# Substitutions in an antibody Fv against rat C-type lectin domain family 9 member A

The target was the C-type lectin domain of rat C-type lectin domain family 9 member A.

Target sequence: NGKSCYYAFDRWETWNNSKKSCLKEGDSLLQIDSKEEMEFINLSIWKLKGGYEYWVGVFQDGPSGSWFWEDGSSPLSDLLPTDRQLSASQICGYLKDHTLISDNCSNWKYFICE

Starting Fv, numbered sequentially along each chain: VH: QVQLVQSGAEVKKPGSSVKVSCKASGGTSTSSLISWVRQAPGQGLEWMGSIPTHNGKTNYAQKFQGRVTITADESTSTAYMELSSLRSEDTAVYYCARTDDEGNEHWGQGTLVTVSS VL: DIQMTQSPSSVSASVGDRVTITCRASQGIYSFLNWYQQKPGKAPKLLIYAADDLQSGVPSRFSGSGSGTDFTLTISSLQPEDFATYYCQQYYKAPTFGQGTKVEIK

This is the structural model for those sequences.
Amino acid sequence: NGKSCYYAFDRWETWNNSKKSCLKEGDSLLQIDSKEEMEFINLSIWKLKGGYEYWVGVFQDGPSGSWFWEDGSSPLSDLLPTDRQLSASQICGYLKDHTLISDNCSNWKYFICE
Amino acid sequence: QVQLVQSGAEVKKPGSSVKVSCKASGGTSTSSLISWVRQAPGQGLEWMGSIPTHNGKTNYAQKFQGRVTITADESTSTAYMELSSLRSEDTAVYYCARTDDEGNEHWGQGTLVTVSS
Amino acid sequence: DIQMTQSPSSVSASVGDRVTITCRASQGIYSFLNWYQQKPGKAPKLLIYAADDLQSGVPSRFSGSGSGTDFTLTISSLQPEDFATYYCQQYYKAPTFGQGTKVEIK
């Protein structure tokens, strides 16, 4: 998007370590605030490595199942991660093939900072 | 606590393949990342590739793309690295390393692979 | 690939000395840099990650600094067990290692 620099890291990391890596550089995990931003990200990422999973800055609040970005805001309803029946203690969101999907935060994925 | 035990030393002829195993024991059963690094005699370290144990998606160094295959078997806690079309320059000690979800890193003892006629 | 150049290639030092090893990347790597220690016949051991973060169980005499292209590993007071070869490794892109710096007893 014209006001932010986004960069993808083709390096395996857990969600928490991805977050720490972004924060170390003064950035944060990617937050997607609009459908326009989602489209821009998807076009840009497909030039790198299609079919791979990229952690972003959305996580699920425990028992309620509500999703939040790291700044505390709620994702747009049509951008909510696809819910999978996971039995993990922490659930986080990642980007793959134009969609946000949930997974265990301890799994290893590439990641995107902004 | 976590121990990584690699398969034994091998002597191979040029043009053949080698498959080195790396078995983890002890510690937790959490998702981990297995990396393979080699070191030629008297030389520095060279990363070959990595694989997360839960999804099996590999990331290879470009130098080895097409010759290396890294796999992991969660049921046996064992990872494998296979290098094909061996050359004398592939003589090295091959290490596996495991990084857990807390950032702890453990290395195997290394496997010497010697490629000679 | 990002090339990592270490300096010096070797250093001869006495117990108690302060030892400084530098590492330069061929392009900016932010703080995605590890420092490893390797003793003869042994696997490498991670000392420092993210340029300046000390790995669990590593003595506090080891410290790292730098960002971008220039990085430094410092051993504030060299101990007998610190005689080894030290490698920097970038992990901003496909990991690559420096050529190593051998720290020897004087």
């Amino acid at each position: 998007n014209g006001k932010s620099c986004y960069y993808a890291f083709d390096r395996w990391e857990t969600w928490n370590n991805s977050k720490k890596s972004c924060l170390k550089e003064g950035d944060s995990l990617l937050q997607i605030d609009s459908k326009e931003e989602m489209e821009f990200i998807n076009l840009s990422i497909w030039k790198l490595k299609g079919g791979y999973e990229y952690w972003v800055g959305v996580f699920q609040d425990g028992p309620s199942g509500s999703w939040f970005w790291e700044d505390g805001s709620s994702p747009l309803s049509d951008l909510l991660p696809t819910d999978r029946q996971l039995s993990a203690s922490q659930i986080c969101g990642y980007l793959k093939d134009h969609t946000l999907i949930s997974d265990n935060c301890s799994n290893w994925k590439y990641f995107i900072c902004e | 606590q976590v121990q990584l035990v690699q398969s034994g030393a091998e002597v191979k002829k040029p043009g053949s393949s080698v498959k080195v195993s790396c078995k983890a024991s002890g510690g937790t059963s959490t998702s981990s990342l297995i990396s393979w690094v080699r070191q030629a005699p008297g030389q520095g370290l060279e990363w070959m590739g990595s694989i997360p144990t839960h999804n099996g998606k590999t990331n290879y160094a470009q130098k080895f793309q097409g010759r290396v295959t890294i796999t992991a078997d969660e049921s046996t806690s064992t990872a494998y690295m296979e290098l094909s079309s061996l050359r004398s320059e592939d003589t090295a000690v091959y290490y596996c390393a495991r990084t857990d979800d807390e950032g702890n890193e453990h290395w195997g003892q290394g496997t010497l692979v010697t490629v000679s006629s | 690939d990002i090339q990592m150049t270490q300096s010096p290639s070797s250093v001869s030092a006495s117990v108690g000395d302060r030892v400084t090893i530098t590492c330069r990347a061929s392009q900016g790597i932010y703080s995605f840099l590890n420092w490893y220690q390797q003793k003869p016949g042994k696997a490498p051991k991670l000392l420092i990650y993210a340029a300046d973060d000390l790995q669990s169980g590593v003595p506090s005499r080891f410290s790292g600094s730098g960002s971008g292209t220039d990085f430094t590993l410092t051993i504030s007071s060299l101990q007998p067990e610190d005689f080894a070869t030290y490698y920097c490794q970038q992990y901003y892109k496909a990991p690559t290692f420096g050529q190593g710096t051998k720290v020897e007893i004087k």

Every structure here was modeled, so read each binding effect as a prediction rather than a measurement.

## Step 1: heavy-chain Leu33Glu

Judged against the starting design, heavy-chain Leu33Glu conferred greatly diminished predicted binding. The leucine, in CDR-H1, had rested against target Trp12 and Trp108, whereas the glutamate variant could not be placed reliably. A charge was probably a poor match for those aromatic rings, and leucine stayed.

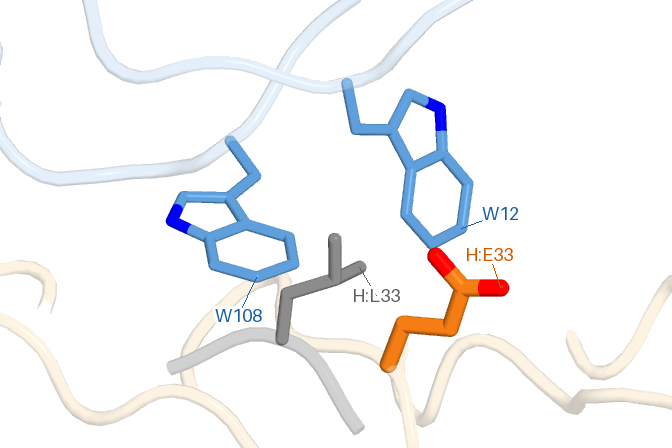
Heavy-chain Leu33Glu beside target Trp12 and Trp108, with the old side chain gray, the new one orange and target residues blue. Each close-up shows one of several predicted models, with close polar atoms joined by dashes; only those that persist from model to model count as bonds in the text.

## Step 2: heavy-chain Pro52Leu

Binding was modeled for heavy-chain Pro52Leu, which helped. Both residues touched target Trp12 and Trp108 from CDR-H2, but the longer, more flexible leucine may have fitted the rings better. Elsewhere, light-chain Tyr30 gained contact with target Phe9, and light-chain Phe32 lost its packing against target Glu25. The substitution was carried forward.

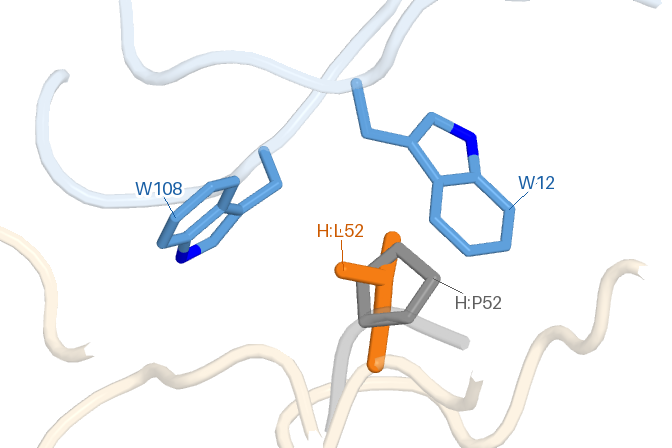
Heavy-chain Pro52Leu with target Trp12 and Trp108.

## Step 3: heavy-chain Thr58Ser, Asp101Glu and Gly103Asn; light-chain Pro95Tyr

The change combined heavy-chain Thr58Ser, Asp101Glu and Gly103Asn with light-chain Pro95Tyr. The predicted effect was a tighter hold on the target.

Heavy-chain Asn103 in CDR-H3 formed a hydrogen bond to target Asn17, and light-chain Tyr95 in CDR-L3 formed one to target Arg11, where glycine and proline had made no lasting contact. Heavy-chain Glu101 still touched target Ser106 but lacked the aspartate's hydrogen bond, while heavy-chain position 58 only grazed target Trp12 either way. The new polar contacts plausibly explained the gain, though no substitution was tested alone. All four were kept.

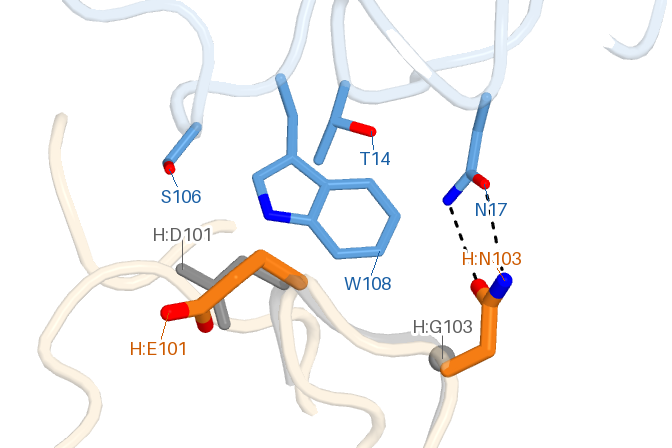
Heavy-chain Asp101Glu and Gly103Asn with target Thr14, Asn17, Ser106 and Trp108.

## Step 4: heavy-chain Asn59Glu

When heavy-chain Asn59Glu was introduced, the complex was predicted to be tighter. This CDR-H2 position lay against target Trp12 before and after, and light-chain Ser31 eased away from target Lys24, so the contacts did not explain the gain. Glu59 joined the best design so far.

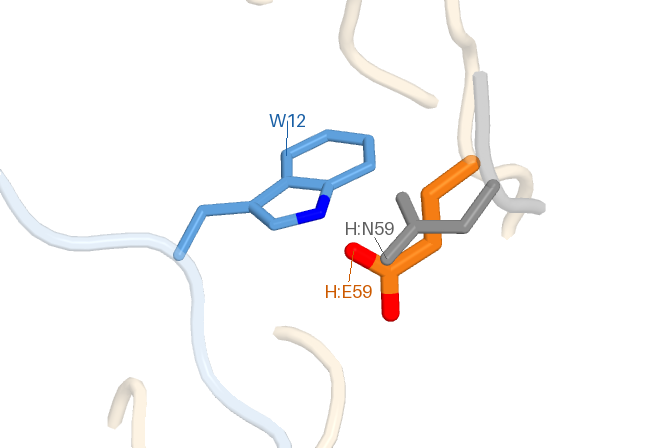
Heavy-chain Asn59Glu with target Trp12.

## Step 5: light-chain Ala94Gly

With light-chain Ala94Gly present, the binder's predicted hold stayed about the same. Neither residue at this CDR-L3 position engaged the target steadily, so the methyl group seemed to matter little. Alanine was retained.

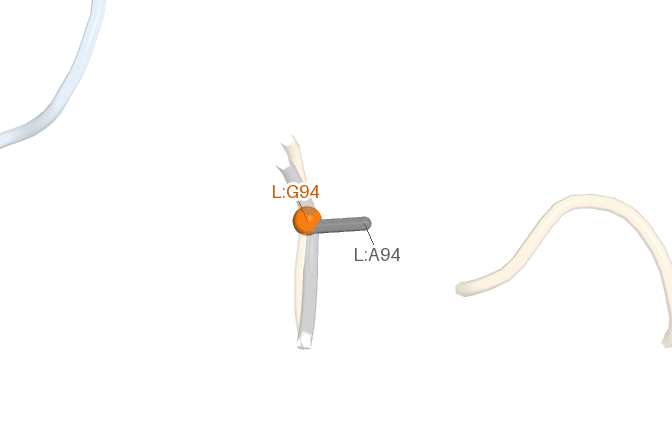
Light-chain Ala94Gly, with no target residue close enough to draw.

## Step 6: heavy-chain Leu33Trp, Ser58Leu, Glu59Met and Asn103Thr

Judged against the best design so far, heavy-chain Leu33Trp, Ser58Leu, Glu59Met and Asn103Thr conferred much weaker predicted binding.

Heavy-chain Trp33 still met target Trp12 and Trp108, but positions 58 and 59 of that chain lost touch with Trp12, and its Thr103 merely brushed target Asn17 instead of hydrogen bonding. Heavy-chain Ser31 also lost its bonds to target Ser106 and Asn107, and heavy-chain His54 came off target Trp108. The bulky new tryptophan may have displaced its neighbors, but its share of the damage was not isolated. The set was discarded.

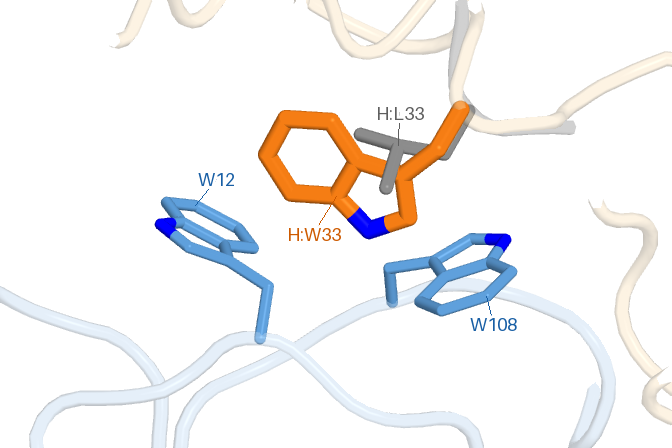
Heavy-chain Leu33Trp with target Trp12 and Trp108.

## Step 7: heavy-chain Ser31Pro and His54Asn; light-chain Tyr92Asn and Tyr95Pro

Binding was computed for heavy-chain Ser31Pro and His54Asn with light-chain Tyr92Asn and Tyr95Pro, which together hurt it.

Heavy-chain Ser31 had hydrogen bonded to the target's Ser106 backbone, Asn107 and Trp108; proline, lacking a hydroxyl, offered only a backbone bond to Trp108. Heavy-chain Asn54 traded packing against target Asn107 and Trp108 for a hydrogen bond to Asn107. Without the tyrosines, light-chain position 92 scarcely reached target Phe9 and position 95 let go of target Arg11. New bonds from light-chain Ser31 to target Glu25 apparently did not compensate, and nothing was kept.

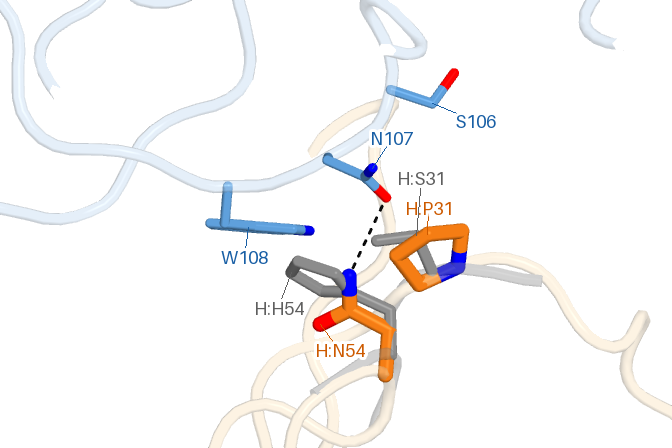
Heavy-chain Ser31Pro and His54Asn with target Ser106, Asn107 and Trp108.

## Step 8: heavy-chain Thr53Ser

The change was heavy-chain Thr53Ser, and the predicted hold was neither clearly tighter nor looser. This CDR-H2 position made no persistent target contact in either form. A salt bridge appeared between heavy-chain Glu59 and target Arg11 without evident benefit, and threonine stayed.

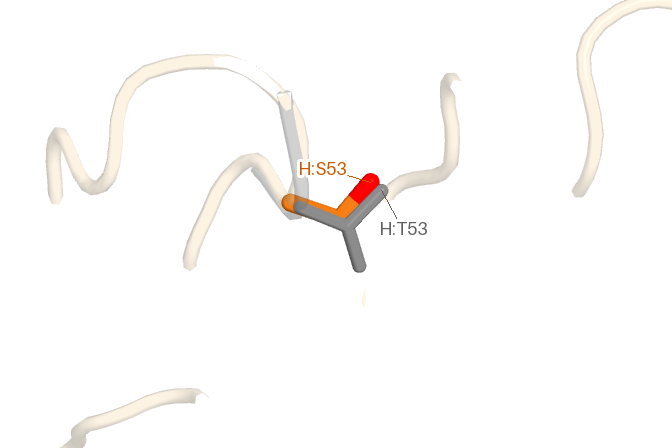
Heavy-chain Thr53Ser, with no target residue near enough to show.

## Step 9: heavy-chain Ser31Leu

When heavy-chain Ser31Leu was introduced, the modeled complex was weaker. Leucine lost the serine's hydrogen bonds to target Ser106, Asn107 and Trp108 and found no stable contact in their place. Heavy-chain His54 and Thr99 also came away from target Trp108. This single substitution suggested that a small polar residue in CDR-H1 helped seat the neighboring loops too. Serine was retained.

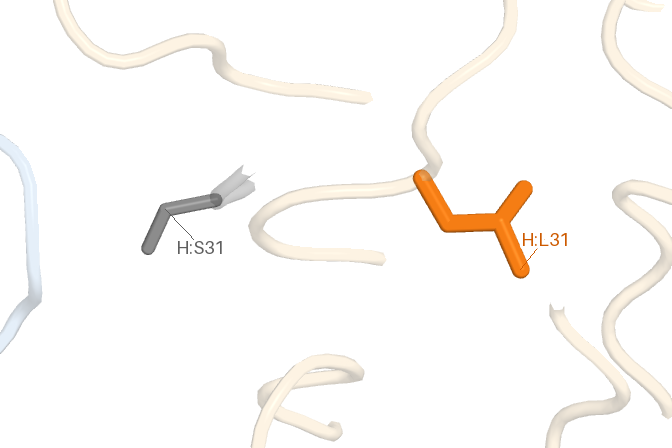
Heavy-chain Ser31Leu, with the old binder laid onto the new pose and no target residue close enough to draw.

## Step 10: heavy-chain Leu33Tyr

With heavy-chain Leu33Tyr present, the hold was predicted to loosen. Tyrosine touched target Trp12 and Trp108 as leucine had, but light-chain Phe32 lost its packing against target Arg11. The larger ring may have shifted the fit across the interface, and it was not adopted.

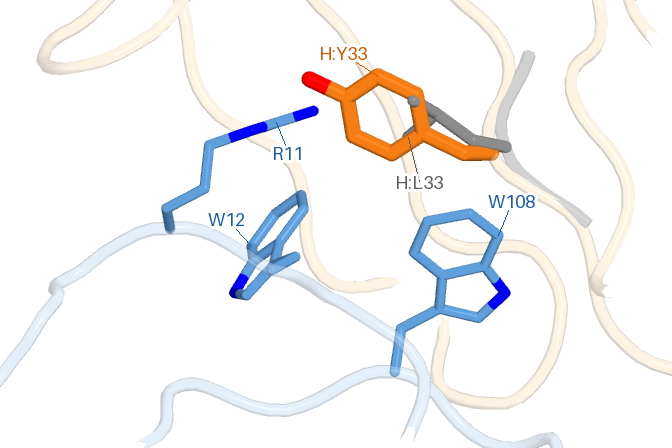
Heavy-chain Leu33Tyr with target Arg11, Trp12 and Trp108.

## Step 11: light-chain Ile29Val

Compared with the best design so far, light-chain Ile29Val conferred essentially no change in predicted binding. Neither of these similar side chains made sustained target contact from CDR-L1. Isoleucine remained.

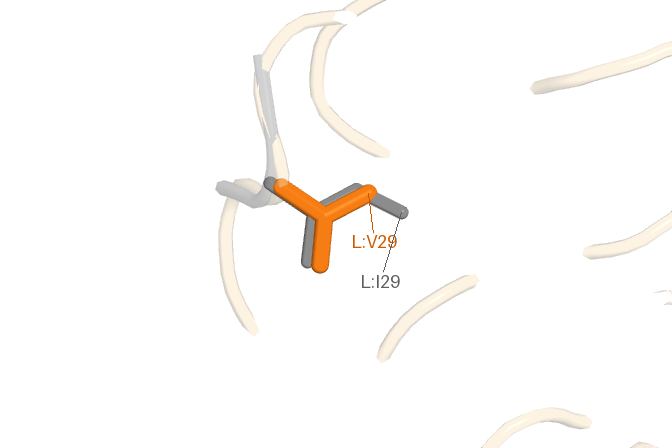
Light-chain Ile29Val, with no target residue within drawing range.

## Step 12: heavy-chain Ser32Ala, Leu52Ile and Thr99Tyr; light-chain Ser31Tyr

Binding was modeled for heavy-chain Ser32Ala, Leu52Ile and Thr99Tyr with light-chain Ser31Tyr, which together hurt it badly.

The substituted heavy-chain positions all kept their target partners. Light-chain Tyr31 reached further than serine, lying against target Ser21, Lys24 and Glu25 and bonding to the Ser21 backbone. However, heavy-chain Ser31 lost its bond to target Asn107, heavy-chain His54 left target Trp108, and light-chain Tyr30 left target Glu25. Added bulk may have made new contacts at the expense of existing ones, though no single cause was isolated. The set was dropped.

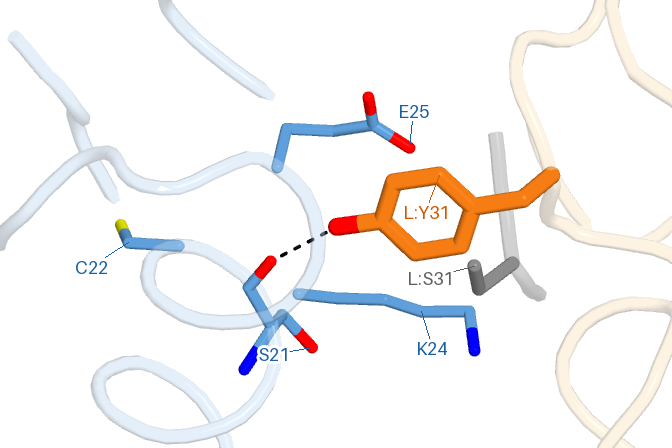
Light-chain Ser31Tyr with target Ser21, Cys22, Lys24 and Glu25.

## Step 13: heavy-chain Ser31Arg; light-chain Tyr91Phe, Tyr92Phe and Tyr95Phe

The change paired heavy-chain Ser31Arg with light-chain Tyr91Phe, Tyr92Phe and Tyr95Phe. The predicted hold was far looser.

Heavy-chain Arg31 touched target Ser106 and Asn107 but hydrogen bonded only to Asn107. Light-chain Phe91 and Phe92 preserved the contacts with target Arg11 and Phe9, whereas light-chain Phe95, without a hydroxyl, lost Arg11. Heavy-chain Thr99 and Glu101 also disengaged, although the light chain gained bonds to target Glu13 and Glu25. Losing either heavy-chain Ser31 or light-chain Tyr95 could have contributed. None of the four was kept.

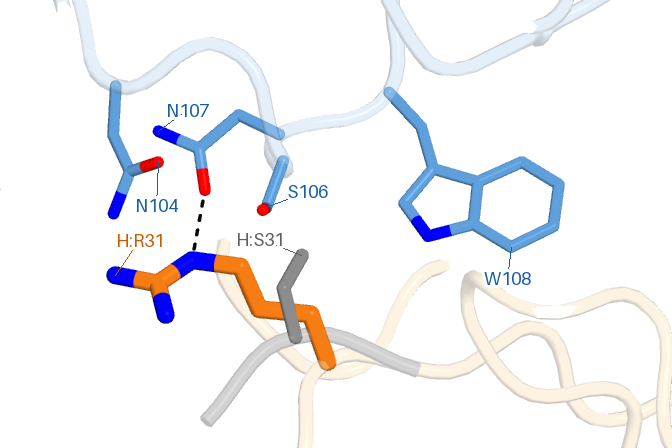
Heavy-chain Ser31Arg with target Asn104, Ser106, Asn107 and Trp108.

## Step 14: heavy-chain Ser32Gly

When heavy-chain Ser32Gly was introduced, the complex was predicted to be weaker. Both residues only skimmed target Trp108, but adjacent heavy-chain Ser31 lost its bonds to the target's Ser106 backbone and Asn107. Glycine may have made CDR-H1 too flexible to hold that neighbor in place, and serine stayed.

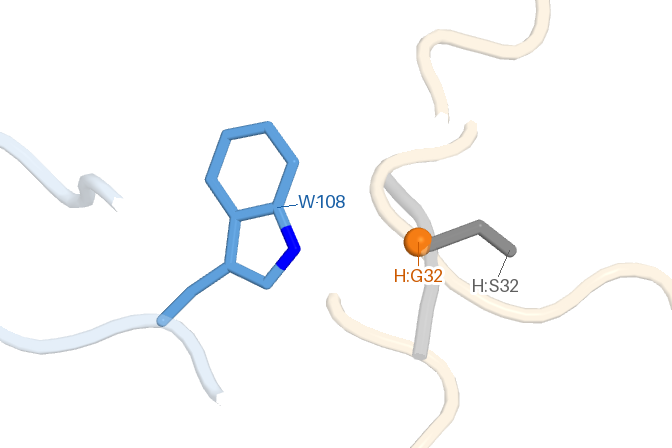
Heavy-chain Ser32Gly with target Trp108.

## Step 15: heavy-chain His54Tyr

With heavy-chain His54Tyr present, the computed hold was roughly unchanged. Tyrosine lay against target Asn107 and Trp108 like histidine and added a hydrogen bond to the Trp108 backbone. Either ring seemed adequate at this CDR-H2 position, and histidine was retained.

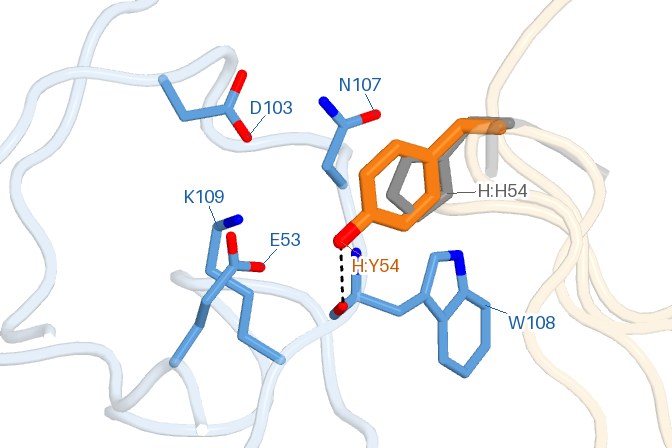
Heavy-chain His54Tyr with target Glu53, Asp103, Asn107, Trp108 and Lys109.

## Step 16: heavy-chain Lys57Met and Ser58Ile; light-chain Tyr91Thr and Tyr92Trp

Judged against the best design so far, heavy-chain Lys57Met and Ser58Ile with light-chain Tyr91Thr and Tyr92Trp conferred diminished predicted binding.

The heavy-chain contacts with target Trp12 persisted. Around target Arg11, light-chain Thr91 replaced ring packing with a hydrogen bond, light-chain Trp92 added contact while still touching target Phe9, and light-chain Tyr95 lost its hydrogen bond. This rearrangement may have suited the arginine less well, though the substitutions were not separated. They were discarded.

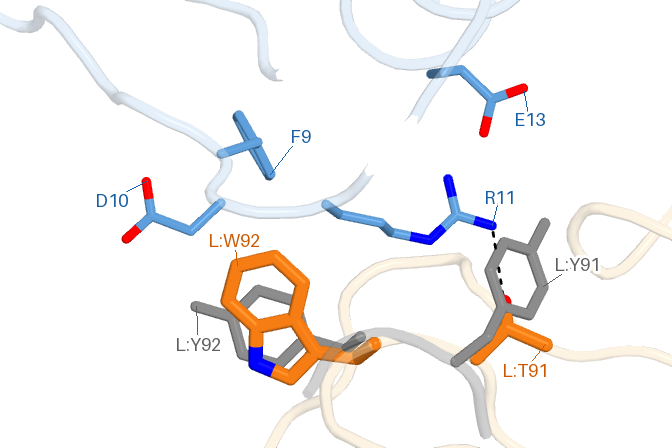
Light-chain Tyr92Trp and Tyr91Thr with target Phe9, Asp10, Arg11 and Glu13.

## The resulting design

The best design overall came from step 4 and carried heavy-chain Pro52Leu, Thr58Ser, Asn59Glu, Asp101Glu and Gly103Asn, plus light-chain Pro95Tyr. It was predicted to bind far better than the start, with moderate confidence in the modeled interface.

Final sequence: VH: QVQLVQSGAEVKKPGSSVKVSCKASGGTSTSSLISWVRQAPGQGLEWMGSILTHNGKSEYAQKFQGRVTITADESTSTAYMELSSLRSEDTAVYYCARTDEENNEHWGQGTLVTVSS VL: DIQMTQSPSSVSASVGDRVTITCRASQGIYSFLNWYQQKPGKAPKLLIYAADDLQSGVPSRFSGSGSGTDFTLTISSLQPEDFATYYCQQYYKAYTFGQGTKVEIK

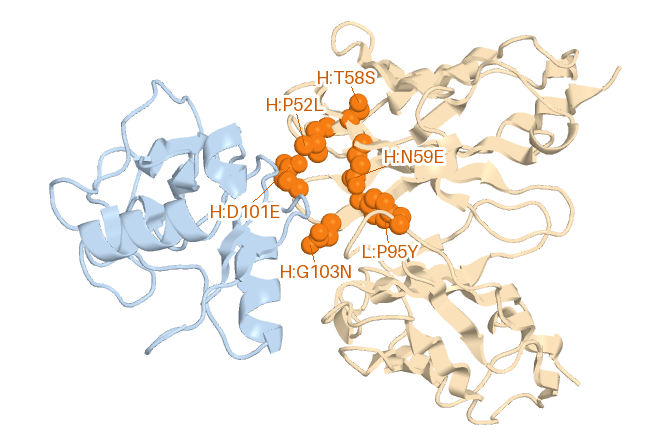
The final complex, with the target pale blue, the binder pale orange and side chains that differ from the start as orange spheres.

## What this target wants from a binder

The predictions favored medium-sized aliphatic side chains against target Trp12 and Trp108, namely heavy-chain Leu33 and Leu52. Around them lay heavy-chain Lys57, Glu59, Thr99 and a ring at position 54. They also favored the small, polar heavy-chain Ser31 for bonding to the target's Ser106–Trp108 loop, apparently supported by heavy-chain Ser32. Heavy-chain Asn103 supplied a polar partner for target Asn17, though its benefit was seen only in combination.

On the light chain, the favored design covered target Phe9 and Arg11 with aromatic residues at positions 30, 32, 91, 92 and 95, with tyrosine at 95 also providing a hydrogen bond. Light-chain Asp52 and Asp53 formed salt bridges with target Lys24 but were never varied.

The predictions argued against glutamate or a large ring at heavy-chain position 33, replacing heavy-chain Ser31, and glycine at heavy-chain position 32. Combinations that broke the bond from light-chain Tyr95 to target Arg11 also fared poorly, and extra contacts alone did not ensure better predicted binding.